# A helical minibinder against holo-[acyl-carrier-protein] synthase

The target is bacterial holo-[acyl-carrier-protein] synthase: MILGVGIDIIEVARIQASYERFGERFVNRILLPEEIRYCLSHKVPAPFLAARFAAKEAISKAFGTGIGAQLGWQDMEVGRKESGEPFVILHEAGQKLLAARQARAVLVSLSHTQGHAAAVAILEGLS

The starting design is an 88-residue minibinder: MEEEEEEEEEEEEKEDLVEDVSLLIGDAMERLKRSGATPEEVLEAALRIYEIAMEKIEESGNLDKVYDEFEEEIDEYTEEFLEERRSR

Predicted complex (target, then binder):
């Protein structure tokens, strides 16, 4: 059962500009340490940063809250399976929100091109 | 200075197209959800539709043309999915 859906598409150039301007302050605001390490391990980090940014926006849309007091940037983490497949780890307020929605999990998929990154999120119900 | 006006118009059109693409993908996801698609099926469909759209946007250079072609491909993909479910 699907309780909610969310999608976000963002220009990689926008994220590149934010990273160039604010550096570590930008990435520390939106990502957790493992996400930062993964994204910055790439020769060109901006597409990977943009994909995580879009993912968190999409997740917040699937919950119907947006990013804010109920669900912050740091309450969501995009992990990677051994296959490289992305998955969602919810922390703190994110865990509480998941339980309040009586949801099993958030499913996510990410993609990027040279110019854009996108993410799709699905709030999966218990049944 | 003359090139500034052209660049501004192109950027505005590109932003509108991306927003329209997001709405089309969202609509397709809702159509699949209402038709009983599983979460994994909706996720797979949305990602594939996105990949097709972004390739066309990056290759085309003509934003209006990309939108019409993309909408048609979304409809075709969605219809093929729905037909497979009816056949089962």
């Amino acid at each position: 059962m699907i309780l909610g859906v969310g999608i976000d598409i963002i220009e990689v150039a926008r994220i590149q500009a934010s990273y160039e301007r604010f550096g570590e302050r930008f990435v520390n605001r939106i990502l957790l340490p493992e996400e930062i390490r993964y994204c910055l391990s790439h020769k060109v980090p901006a597409p990977f940063l943009a994909a995580r940014f879009a993912a968190k926006e999409a997740i917040s849309k699937a919950f119907g809250t947006g990013i804010g007091a109920q669900l912050g940037w740091q309450d969501m983490e995009v992990g990677r399976k051994e296959s490289g497949e992305p998955f969602v780890i919810l922390h703190e307020a994110g865990q509480k929100l998941l339980a309040a929605r009586q949801a099993r999990a958030v499913l996510v998929s990410l993609s990027h091109t040279q110019g854009h990154a996108a993410a799709v999120a699905i709030l999966e119900g218990l049944s | 200075m003359e090139e500034e006006e052209e660049e501004e118009e192109e950027e505005e059109e590109k932003e509108d197209l991306v927003e329209d693409v997001s709405l089309l993908i969202g609509d397709a996801m809702e159509r699949l959800k209402r038709s009983g698609a599983t979460p994994e099926e909706v996720l797979e469909a949305a990602l594939r539709i996105y990949e097709i759209a972004m390739e066309k946007i990056e290759e085309s250079g003509n934003l209006d043309k990309v939108y019409d072609e993309f909408e048609e491909e979304i409809d075709e993909y969605t219809e093929e999915f729905l037909e497979e479910r009816r056949s089962r």

The site consists mostly of β-strands. Binder helix 1 follows target Ile2, Val5, Ile7 and Ile9, while helix 2 lies across target Ser109, Ala118, Val120 and Ile122. All structures and changes in binding described here are predictions, not measurements.

Each candidate makes substitutions in the parent sequence, the best binder so far. They are carried forward only if predicted binding improves.

## The middle of the sheet

Once Ser22Trp/Leu43Phe is in the sequence, affinity is predicted to be lower. In the parent, Ser22 on helix 1 only grazes target Ile7 and Ile9, while Leu43 on helix 2 rests against target Val108, Ser109, Val120 and Ile122. The candidate cannot be placed reliably on the target, so its contacts are unknown. Crowding by either aromatic ring is plausible.

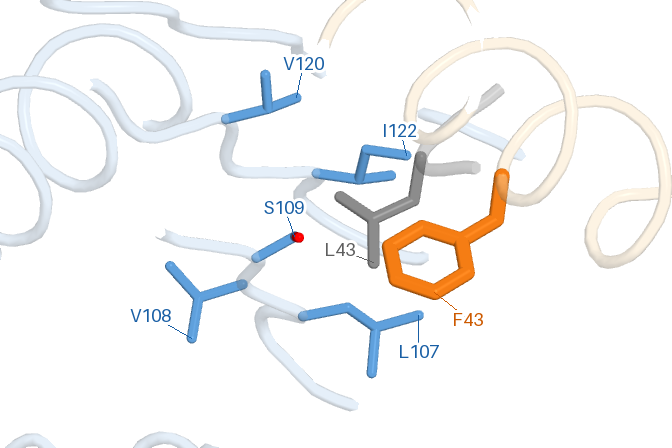
Leu43Phe beside target Val108, Ser109, Val120 and Ile122, with the old side chain gray, the new one orange and target residues blue. Throughout, dashed lines are the polar contacts of just the one model drawn; some don't hold up in repeat predictions, and the text doesn't count them.

The verdict on Tyr50Ile is improved predicted binding. On helix 2, tyrosine contacts target Ile9 and Ala118; isoleucine keeps Ala118 and exchanges Ile9 for Ile7 and Val120. Binder Met54 also gains contact with target Ser111, His112 and Ala117, suggesting that a more compact side chain lets the helix settle onto the sheet. Ile50 enters the parent sequence.

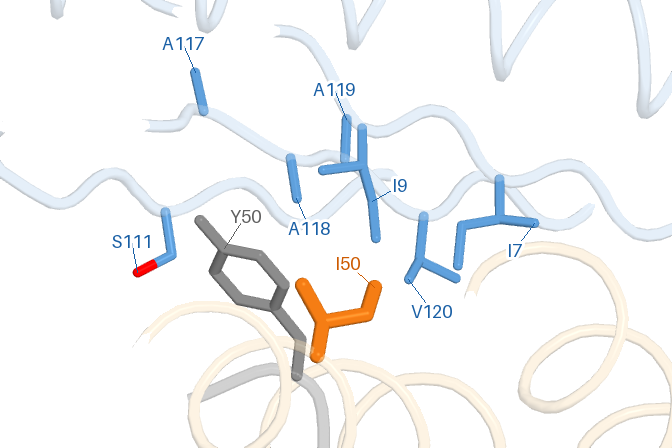
Tyr50Ile with target Ile7, Ile9, Ala118 and Val120.

With Leu47His, the binder's modelled hold on the target tightens. Leucine, one turn before position 50, lies against target Ser109 and Leu110. Histidine stays against that serine and forms a hydrogen bond to it. Giving the hydroxyl a polar partner may outweigh the packing lost between binder Leu43 and target Val120, and between binder Ile50 and target Ile7. His47 is retained.

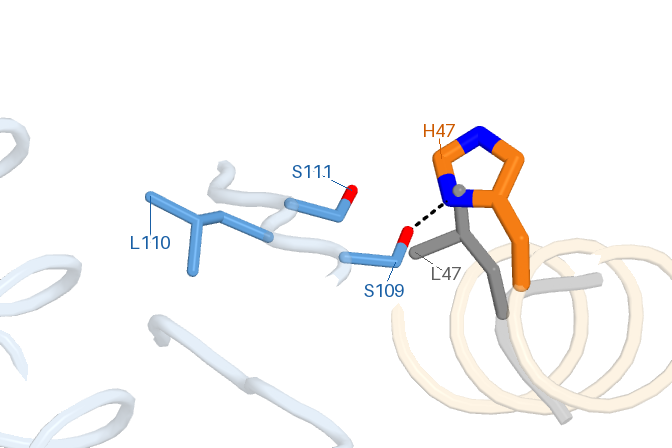
Leu47His with target Ser109, Leu110 and Ser111.

## The N-terminal strand and the Thr113 loop

Once Met29Leu is in place, expected affinity is about the same. Methionine on helix 1 spans target Val5 and Val120, whereas the shorter leucine reaches only Val120. The contact with target Val5 appears dispensable here, and the parent keeps Met29.

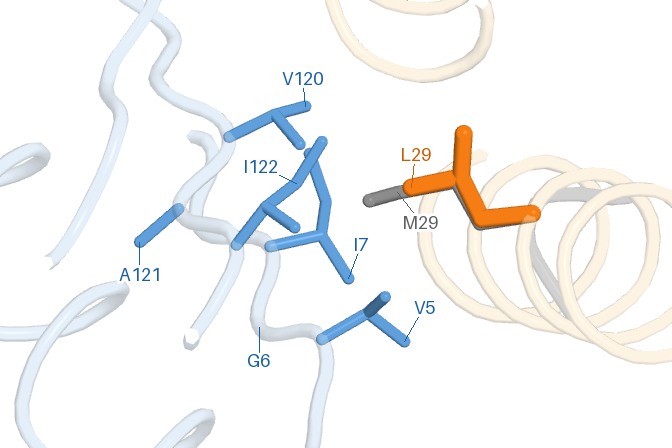
Met29Leu with target Val5, Ile7, Val120 and Ile122.

For Val42Leu/Glu58Met, the net prediction is essentially unaffected binding. Either residue at binder position 42 contacts target Ile2 and Ile122. Farther along helix 2, Met58 still touches target Thr113 but lacks glutamate's hydrogen bonds to that residue and to the target Gly115 backbone. Binder Ile50 gains packing while Met29 loses some, so gains and losses may cancel. Neither substitution is kept.

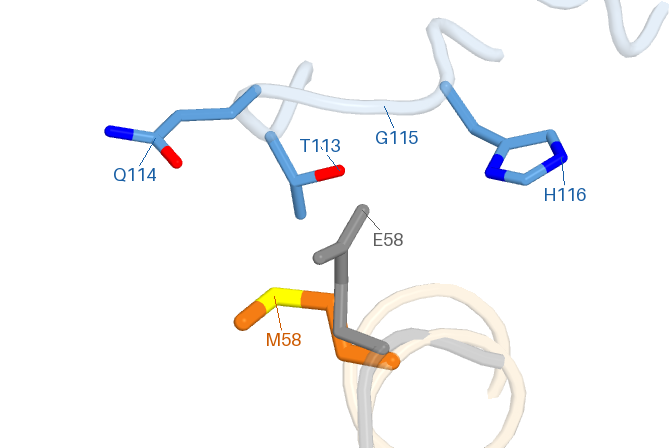
Glu58Met with target Thr113, Gln114, Gly115 and His116.

With Val18Ala, the computed hold on the target is largely unchanged. Valine and alanine both reach target Ile9 from helix 1, which suggests that valine's branches add little. The parent retains Val18.

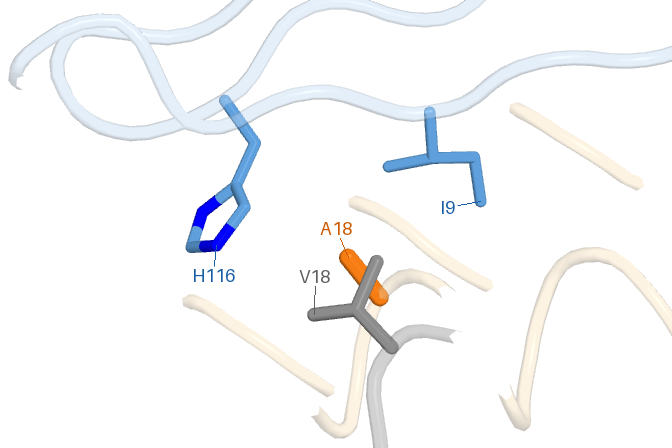
Val18Ala with target Ile9 and His116.

Once Val21Ala is introduced, predicted affinity falls. One turn farther along helix 1, both valine and alanine merely brush target Ile9, and binder Ile50 even gains a contact with target Ala119. The contacts do not explain the decline. Val21 stays.

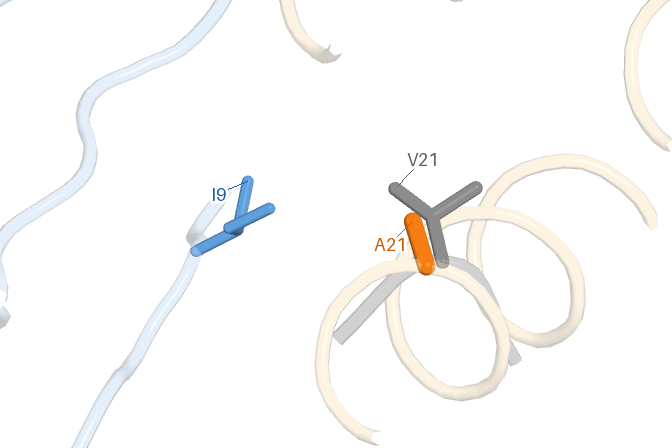
Val21Ala with target Ile9.

The result for Gly26Gln/Met54Leu is better predicted binding. Gly26 on helix 1 scarcely meets target Ile7; glutamine lies against it and hydrogen-bonds to the backbone of target Val5. On helix 2, Leu54 preserves methionine's contacts with target Thr113, His116, Ala117 and Ala118 and adds Ser111 and His112. An amide suits exposed strand backbone, and a branched side chain may fit better beside the loop, but their contributions cannot be separated. Both join the parent sequence.

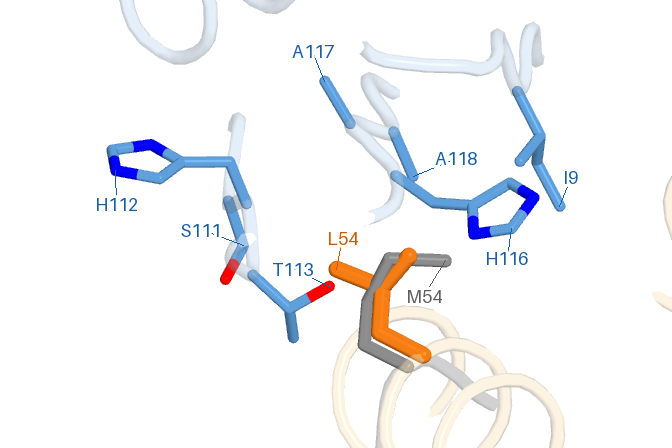
Met54Leu with target Ser111, His112, Thr113, His116, Ala117 and Ala118.

## Around target Ile2 and Ile7

With Lys33Arg, the binder's predicted grip tightens. Both residues lie against target Ile2 from the end of helix 1, but arginine also hydrogen-bonds to its backbone. The broad guanidinium group probably offers better geometry for reaching a carbonyl. Arg33 is adopted, although binder Glu30 loses its packing against target Val5, as does binder His47 against target Ser109.

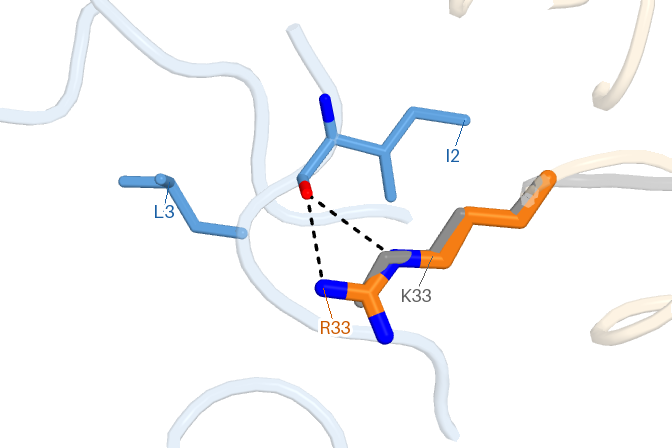
Lys33Arg with target Ile2 and Leu3.

Once Ile25Met/Arg33Glu is in the sequence, affinity is expected to be far lower. Met25 contacts target Ile7 as isoleucine does. Glu33 still touches target Ile2, but the backbone hydrogen bond disappears, and binder Gln26 loses its packing against target Ile7. A carboxylate cannot donate a hydrogen bond to a carbonyl, which offers one explanation, though the more flexible methionine may also contribute. The pair is discarded.

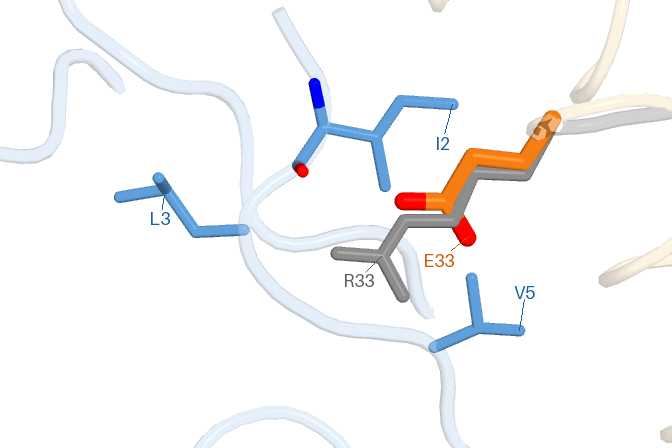
Arg33Glu with target Ile2, Leu3 and Val5.

For Ser22Ala/Val42Ala, the prediction is improved binding. Ala22 settles against target Ile9, which serine only skims, while Ala42 gives up most of valine's contact with target Ile2 and Ile122. Binder Arg33 gains a hydrogen bond to the target Leu3 backbone, binder Pro39 reaches target Met1, and binder Ile50 trades target Leu110 and Ser111 for Ser109. Small, helix-favoring residues may let the binder seat better, although neither can be credited alone. Both are carried forward.

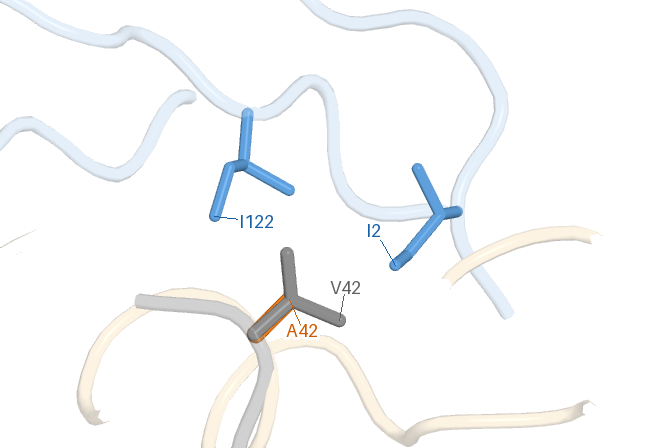
Val42Ala with target Ile2 and Ile122.

With Pro39Ala/Ala46Gly, the modelled hold loosens. Proline at the start of helix 2 contacts target Met1, Ile2 and Glu124; alanine keeps only the last. Gly46 nearly loses alanine's contact with target Val120, and binder Arg33 no longer bonds to the target backbone. Reduced packing and a more flexible helix are both plausible causes, and the parent stands.

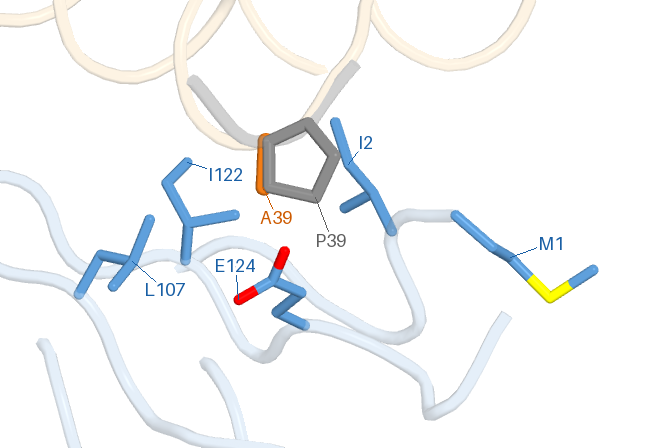
Pro39Ala with target Met1, Ile2 and Glu124.

Once Ile25Phe is present, computed affinity is lower. Phenylalanine maintains isoleucine's contact with target Ile7 and extends to target Val120, so lost contact does not account for the result. The rigid ring may fit awkwardly between helix 1 and the sheet. Ile25 remains.

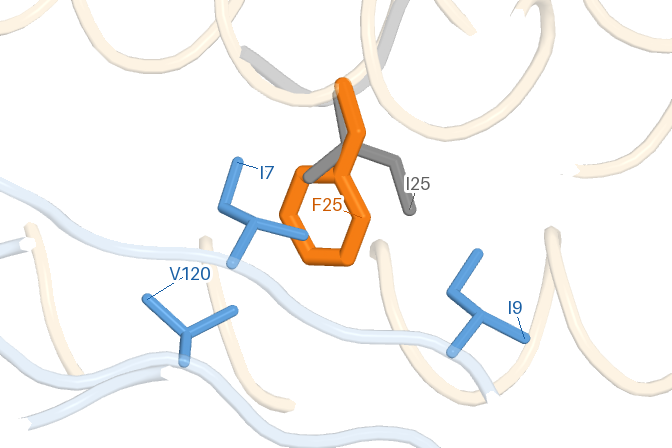
Ile25Phe with target Ile7, Ile9 and Val120.

## The surface around target Ile9 and His116

The verdict on Glu15Lys/Val18Ile is little change in predicted binding. Binder Glu15 sits near the similarly charged target Glu11; lysine removes that pairing but finds no lasting partner. Ile18 keeps valine's contact with target Ile9 and adds target Glu11 and His116. Together with Val18Ala, this suggests a tolerant stretch of helix 1. Neither substitution is adopted.

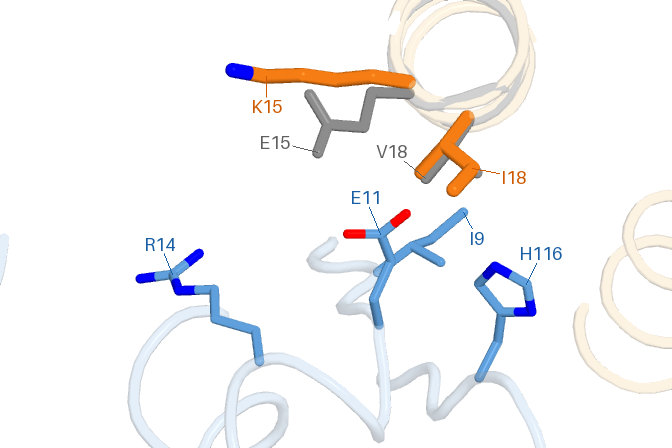
Glu15Lys/Val18Ile with target Ile9, Glu11, Arg14 and His116.

With Ile50Ala/Leu54Phe, the predicted hold loosens sharply. Ile50 covers target Ser109, Ala118, Ala119 and Val120, whereas alanine makes only glancing contact with target Ser111 and Ala118. Phe54 keeps leucine's partners and adds target Thr113. Elsewhere, binder Pro39 loses target Met1 and binder Ile57 loses target Ile9. A hollow at position 50, excess bulk at 54, or both may unseat helix 2. The parent is unchanged.

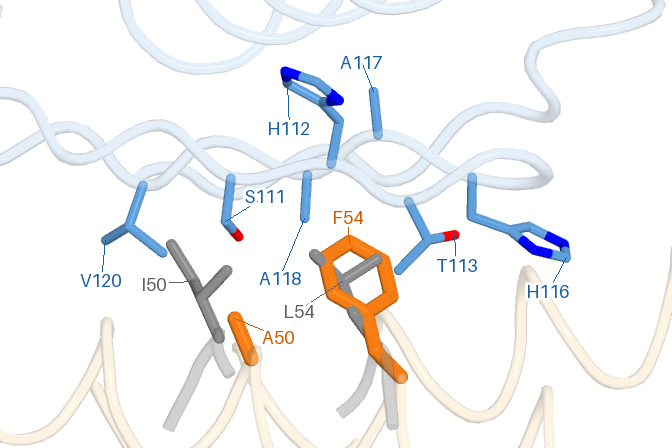
Ile50Ala/Leu54Phe with target Ser111, Thr113, His116, Ala118 and Val120.

Once Ile57Leu is in place, modelled affinity is about the same. Both isomers contact target Ile9 and His116 from helix 2, so the position of the branch seems unimportant. The parent keeps Ile57.

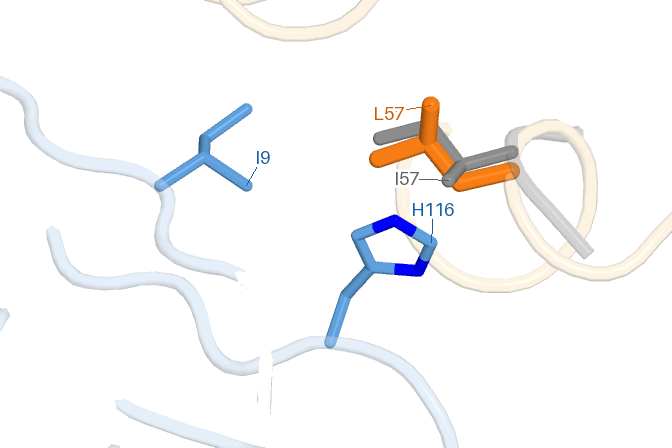
Ile57Leu with target Ile9 and His116.

## The edges of the interface

The result for Pro39Ala/Glu40Arg is much poorer predicted binding. Arg40 replaces a glutamate lying near the negative charge of target Glu124 and forms a salt bridge with target Glu85, seemingly a favorable exchange. Ala39, however, again loses target Met1 and Ile2. Both candidates lacking Pro39 fare worse, which points to the proline, although neither tests it alone. The pair is set aside.

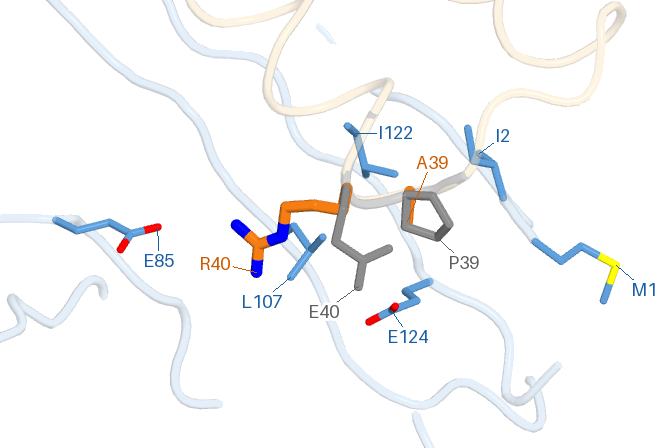
Pro39Ala/Glu40Arg with target Met1, Ile2, Glu85 and Glu124.

With Ile57Leu/Glu71Lys, the expected hold is essentially unchanged. Leu57 again matches isoleucine's contacts with target Ile9 and His116. Binder position 71, on helix 3, makes no persistent contact with the target with either charge, which probably explains the tolerance. Neither substitution is retained.

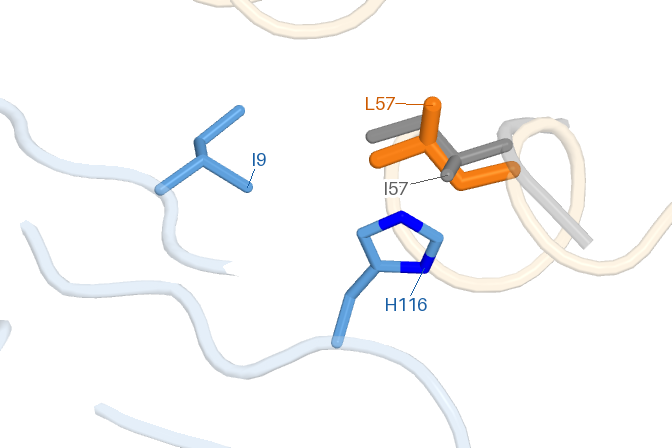
Ile57Leu beside target Ile9 and His116.

## The interface as a whole

The best design carries Ser22Ala/Gly26Gln/Lys33Arg/Val42Ala/Leu47His/Tyr50Ile/Met54Leu. It is predicted to bind far better than the starting design, and its interface is modelled with confidence.

Its sequence is: MEEEEEEEEEEEEKEDLVEDVALLIQDAMERLRRSGATPEEALEAAHRIIEIALEKIEESGNLDKVYDEFEEEIDEYTEEFLEERRSR

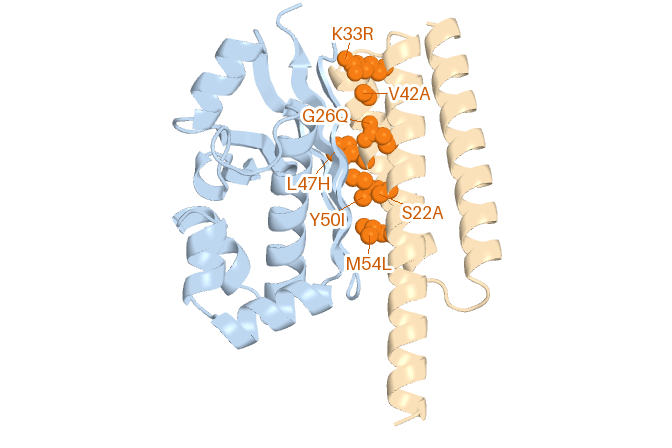
The final complex, with the target pale blue, the binder pale orange and side chains that differ from the start as orange spheres.

The predictions favor a binder that covers the sheet with small and medium aliphatic side chains. On helix 2, Ile50 lies over target Ala118 and Val120 and Leu54 sits beside the target's Thr113 loop, supported by binder Leu43 and Ala46. Binder Pro39 meets the target's N-terminus. On helix 1, Val21 and Ile25 follow target Ile9 and Ile7. Alanines at binder positions 22 and 42 are favored as a pair.

Around this packing, the predictions favor hydrogen-bonding side chains: binder Arg33 for the backbone of target Ile2 and Leu3, and binder His47 for target Ser109. Binder Gln26 is supported only together with Leu54, and in the final model it touches target Ile7 without its earlier hydrogen bond. Binder positions 15, 18, 29, 57, 58 and 71 tolerate the alternatives tried.

The predictions disfavor alanine at binder position 21, phenylalanine at 25 and aromatic rings at 22 and 43 together. On the less direct evidence of paired substitutions, they also argue against an acidic residue at 33, the loss of Pro39 and trimming position 50 to alanine.